The target is an antitoxin Xre-like helix-turn-helix domain-containing protein from Oceanithermus, possibly just one domain of it.

Target sequence: MPLAHTGVFGPAPILPLRNRKKDYDARAIAEVLGIPLSTLAPILGVDSSTLSRNSATPKIRKRAAELERILRMLEELYGDLDYAVAWLKTPSTRWSEEGSLSAIELMAKEPWGMKLVYQTVANLYRGEPET

Its site combines hydrophobic residues (W95, L106, P111, W112, L116), basic residues (K59, K62, R63, K115) and a loop carrying T93, S96 and E97. The binder is an 89-residue minibinder, and every swap is made in it.

Starting binder: STIINVKLSSGEIIQVRVTHDQLYRAIRLIFNAVDDDDFDDYPEMRRMARAARRILRHLERNEPLTAEDIRDASKLFSKFYPYIRPLLQ

In silico complex, binder last:
Amino acid sequence: MPLAHTGVFGPAPILPLRNRKKDYDARAIAEVLGIPLSTLAPILGVDSSTLSRNSATPKIRKRAAELERILRMLEELYGDLDYAVAWLKTPSTRWSEEGSLSAIELMAKEPWGMKLVYQTVANLYRGEPET
Amino acid sequence: STIINVKLSSGEIIQVRVTHDQLYRAIRLIFNAVDDDDFDDYPEMRRMARAARRILRHLERNEPLTAEDIRDASKLFSKFYPYIRPLLQ
């Protein structure tokens, strides 16, 4: 069943993914997700050393923004950021035939993984059934 | 309806019967996942995006699928099966 979107339009709380200059902060993102930077780096499309030195490139901003949209939809859908993160970390057959991968692991493993996760979460957010 | 051969990760080949709508939705899901300027350095992704676009164009125009379309759909379904499986129920 679709969950009711509140319909209230106003500034939603900003997820704690950015530094004081409003740039995405890789360490903040990793902390929210409960993963090391070495796992976050491929999710953002870069290697670990690049992510440690500079998290403000356009490529990183684009992927971090998409990840933020995923987290926001899940947080709105389920009402809890910790639950949204747990959802992303739970292995499921929607991410692999054997159910061995979580959404986080798919995103780290495959360049197209985040777009598939985004499409799944967006469908849930619109209230389409999961099957 | 169309029959698409899908090779599972186990190596097993199954046949999936799909309606026009199911095929369109599955290929569109795949196209949206692989068609991105960030993938310019991934020739396989570009090939998949081109194949998906061609199939979608034929479906949108109600044109018959070619043998090339069917072979490409089989490859795409095989690679993306877990993600399109819910669309094929």

All structures and outcomes here come from computation, with no affinity measured.

## Positions 8, 29 and 83

Q: What do L8→I, L29→Y and Y83→E do to the starting design?

A: The predicted effect is strongly negative, and the start remains the running best. Originally, L8 meets target E97, L29 meets target L116 and Q119, and Y83 sits against target W95, L106, W112 and L116. The candidate cannot be placed reliably. A charge in that hydrophobic patch is a plausible cause, but no swap is isolated.

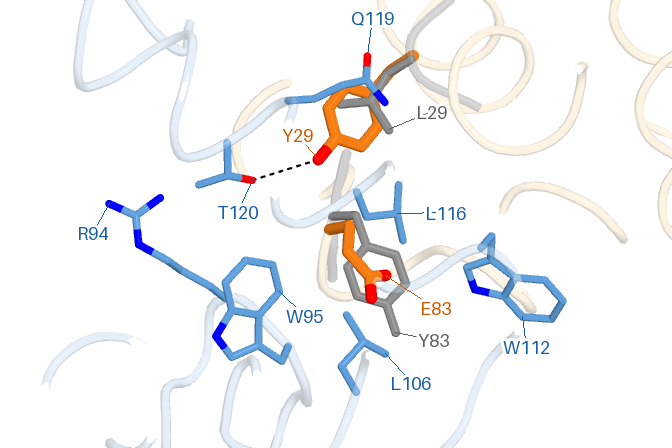
Y83→E and L29→Y near target W95, L106, W112, L116 and Q119, with old side chains gray, new ones orange and target residues blue. Dashes in these pictures mark polar contacts in a single prediction; the discussion ignores those that don't recur across predictions.

## Position 83

Q: How does Y83→F fare?

A: It is expected to help, and becomes the running best. Phenylalanine gives up the hydrogen bond to the backbone of target W95 but still nestles against W95, L106, W112 and L116. This hydrophobic patch apparently prefers a ring without a hydroxyl.

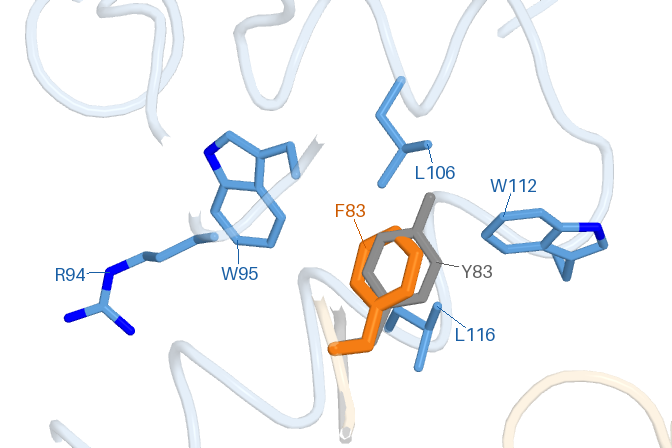
Y83→F with target W95, L106, W112 and L116.

## Position 8

Q: What follows from L8→P in the first strand?

A: The predicted effect is negative, so the swap is dropped. Leucine rests on target E97, whereas proline only grazes it. Lacking a backbone NH, proline may also disturb the strand.

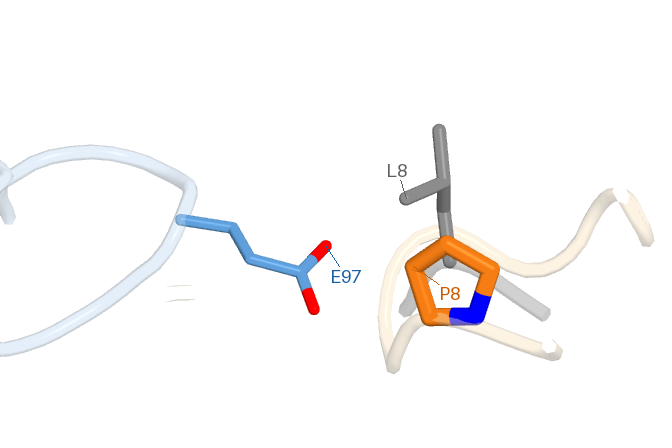
L8→P beside target E97.

## Positions 31, 32 and 36

Q: How do F31→Y, N32→Y and D36→G fare together?

A: They are expected to help, and all three enter the running best. Position 31 makes no lasting target contact either way. N32 only brushed target K115 and Q119, while Y32 lies against K115 and forms a backbone hydrogen bond with it. G36 gives up the aspartate's salt bridges to target K62 and K115, and binder D35 gains a backbone hydrogen bond to K115. The credit cannot be divided among the swaps.

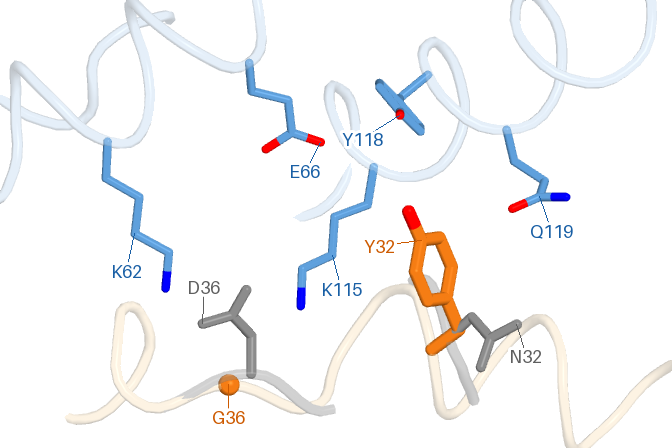
N32→Y and D36→G near target K62, K115 and Q119.

## Position 34

Q: What does V34→I do in the first helix?

A: It is expected to hurt badly and is discarded. Isoleucine presses on target W112, which valine only skimmed, but binder Y32 loses its backbone hydrogen bond to target K115. The extra bulk may shift the helix.

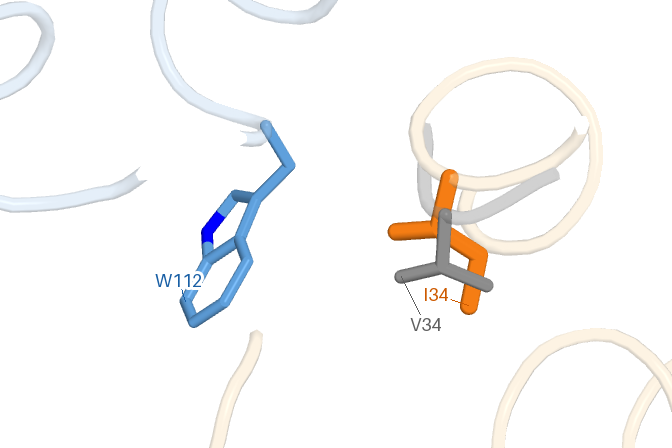
V34→I beside target W112.

## Position 39

Q: What is the effect of F39→M?

A: The prediction is essentially unchanged, so F39 stays. Methionine keeps this loop position against target P111 and K115 and adds W112. Binder D38 gains a salt bridge to target K115, while binder M45 leaves target P111. These changes may cancel out.

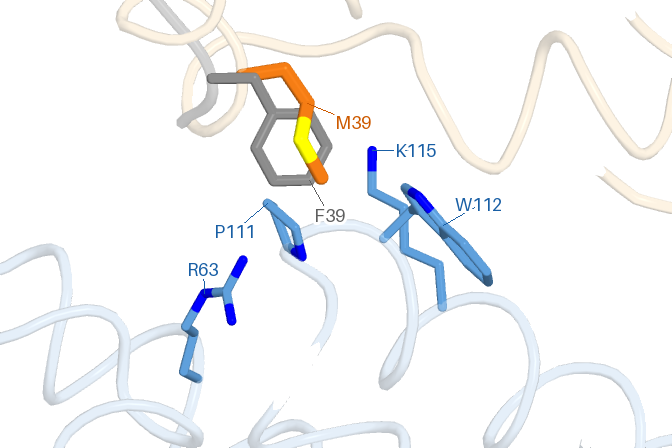
F39→M with target P111, W112 and K115.

## Position 38

Q: How does D38→E compare with the running best?

A: The predicted effect is neutral, and D38 is retained. The longer glutamate keeps the salt bridge to target K62 and also reaches K115. An extra ion pair between flexible, exposed side chains may be worth little.

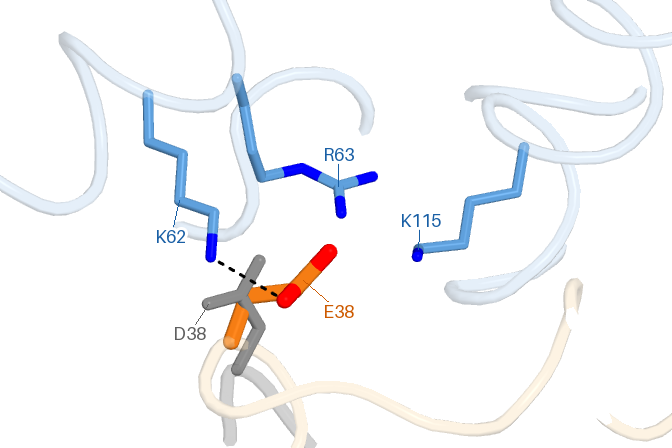
D38→E with target K62, R63 and K115.

## Position 83 again

Q: What happens with F83→L?

A: The predicted effect is strongly negative, and F83 stays. Phenylalanine spans target W95, L106, W112 and L116, but with leucine no trustworthy binding arrangement emerges. Hydrophobicity alone seems insufficient here, and the patch probably needs a broad, flat ring.

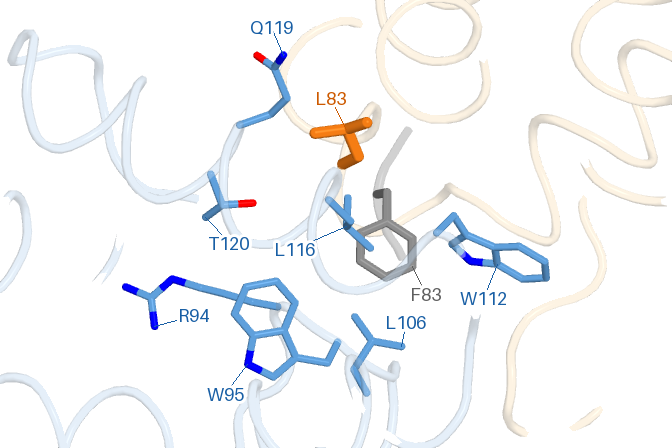
F83→L with target W95, L106, W112 and L116.

## Position 82

Q: How does P82→F fare in the third helix?

A: It is expected to hurt greatly and is set aside. Phenylalanine adds target T93 and R94 to proline's contacts with W95, S96 and E97. However, binder L8 and Y81 come off target E97, and binder S9 loses its backbone hydrogen bond there. The large ring may wedge this loop away.

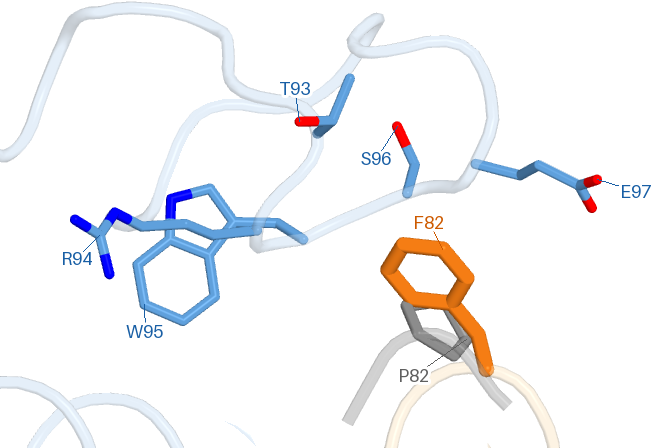
P82→F against target T93, R94, W95, S96 and E97.

## Position 39 again

Q: What does F39→I do?

A: The predicted effect is positive, making this the running best. Phenylalanine lay against target P111 and K115, yet isoleucine has no stable target contact, and binder M45 leaves target W112. Meanwhile, binder D37 and D41 gain salt bridges to target K62 and K59, respectively. The benefit may be indirect, through a repositioned acidic loop.

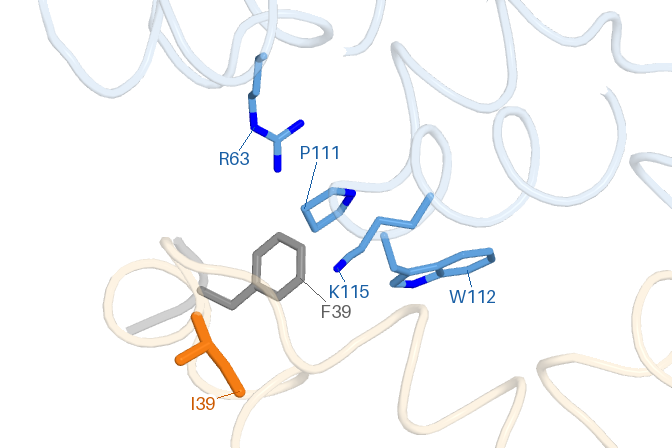
F39→I near target P111, W112 and K115.

## Position 34 again

Q: What comes of V34→A?

A: This swap is expected to hurt, so valine remains. In the running best, V34 now rests on target W112, and alanine loses that contact. Since isoleucine also fared poorly, valine's intermediate size seems to fit.

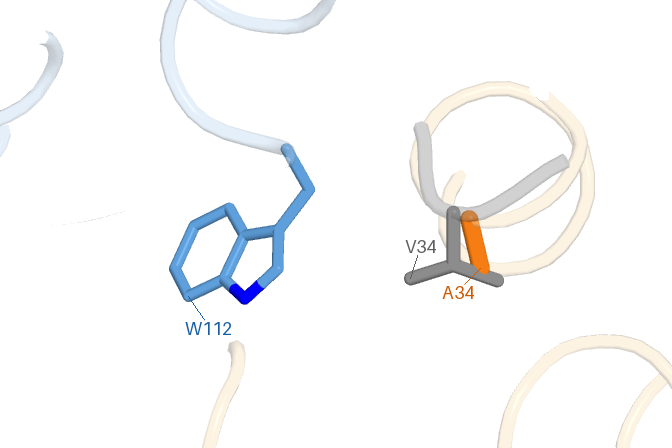
V34→A beside target W112.

## Position 42

Q: How does Y42→D turn out?

A: The predicted effect is negative, and Y42 is kept. Tyrosine lies against target P111, which aspartate hardly reaches. Binder D41 loses its salt bridge to target K59, although binder M45 regains target W112. Ring packing against proline probably matters more here than another negative charge.

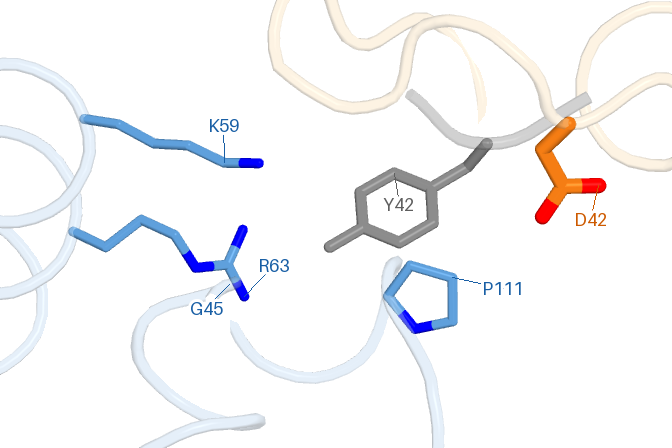
Y42→D near target K59, R63 and P111.

## Position 36

Q: What is the effect of G36→K?

A: It is expected to hurt considerably and is not adopted. Both residues make only glancing contact with target K115. Binder V34 leaves target W112 and binder D38 loses a salt bridge to target R63, while binder M45 picks up W112. Lysine may be repelled by this basic surface or reshape the loop.

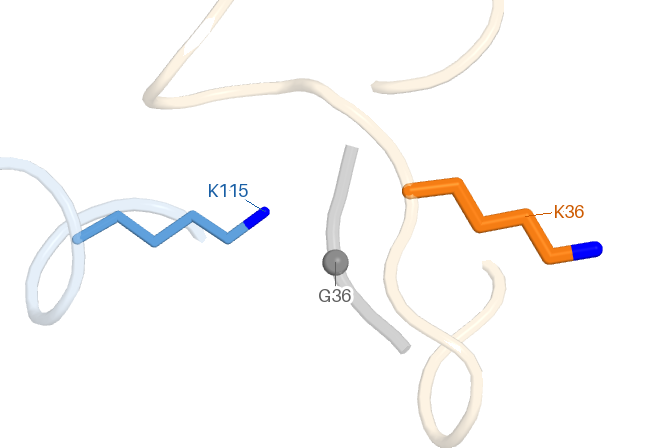
G36→K beside target K115.

## Positions 80, 82 and 86

Q: How do F80→W, P82→V and P86→T fare together?

A: Their predicted effect is strongly negative, and none is carried forward. Each keeps its target neighbors: W112 and L116 for position 80, W95, S96 and E97 for 82, and a faint touch of T131 for 86. Yet binder L8 and Y81 leave target E97, and binder K79 leaves target W112. The third helix may sit differently, but no single swap can be blamed.

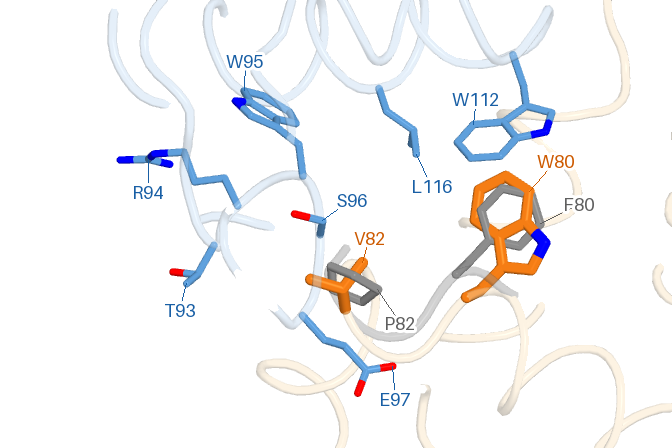
F80→W and P82→V with target W95, S96, E97, W112 and L116.

## Position 80

Q: What does F80→V do?

A: It is expected to hurt severely, so F80 stays. Valine keeps target L116 but loses W112. Binder F83 also leaves W112, and binder Y32 loses its backbone hydrogen bond to target K115. New contacts from binder L29, E44 and M45 evidently do not compensate, suggesting that the ring supports the surrounding packing.

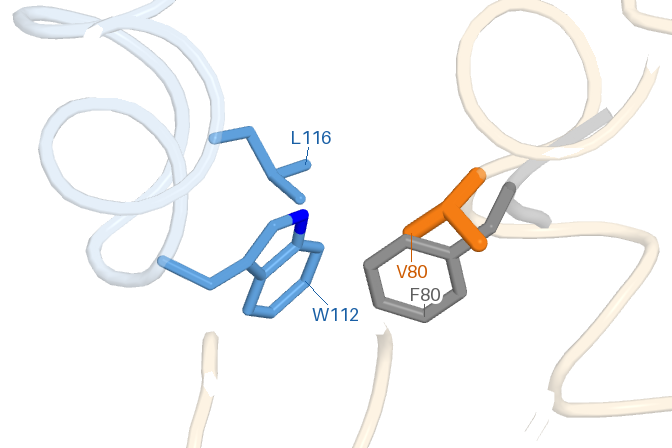
F80→V with target W112 and L116.

## Positions 33, 79 and 83

Q: What follows from A33→L, K79→Y and F83→L?

A: The predicted effect is strongly negative, leaving the running best unchanged. Beforehand, A33 touches target L116, K79 touches target W112, and F83 covers the hydrophobic patch. Afterward, no dependable placement is found. F83→L did this alone, so little can be concluded about the other swaps.

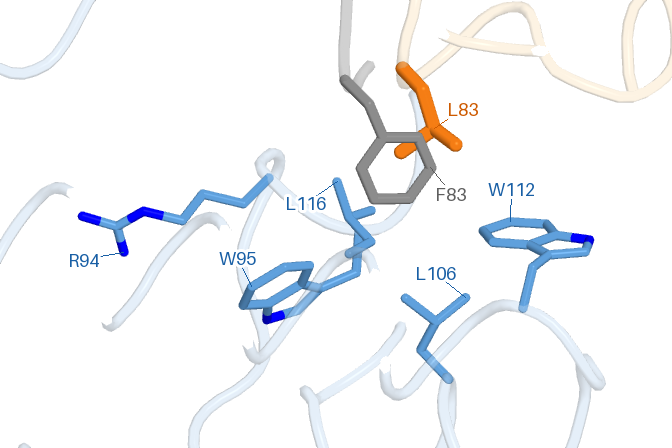
F83→L with target W95, L106, W112 and L116.

## What the target wants

The best design overall carries F31→Y, N32→Y, D36→G, F39→I and Y83→F. It is predicted to be far better than the start, with a confidently modelled interface.

Final binder: STIINVKLSSGEIIQVRVTHDQLYRAIRLIYYAVDGDDIDDYPEMRRMARAARRILRHLERNEPLTAEDIRDASKLFSKFYPFIRPLLQ

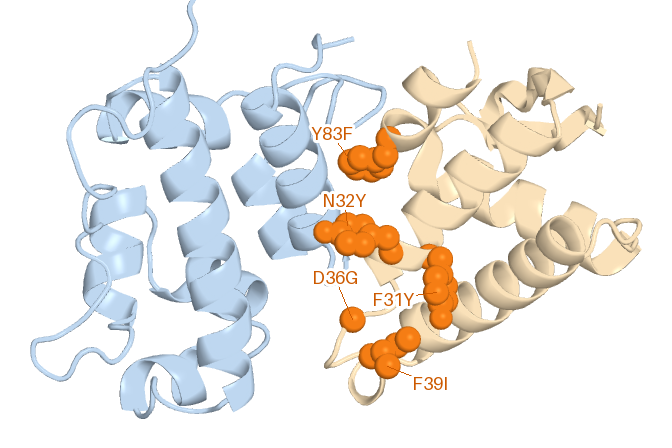
The whole final complex, with the target pale blue, the binder pale orange and side chains that differ from the start as orange spheres.

The predictions favor an aromatic core: binder F83 against target W95, L106, W112 and L116, with binder F80 sharing W112 and L116. Around it, they favor medium-sized V34 on target W112, compact P82 against target W95, S96 and E97, L8 on target E97, and Y42 on target P111.

At the basic edge, they favor an acidic binder loop, with D37, D38 and D41 facing target K59, K62 and R63, and isoleucine at binder position 39. Binder Y32, against target K115, and G36 are supported only as part of a group.

The predictions argue against shrinking binder residues 80 or 83, a bulky ring at 82, resizing 34, proline at 8, lysine at 36 and aspartate at 42. Extra contacts at one position are a poor guide when neighboring residues lose theirs.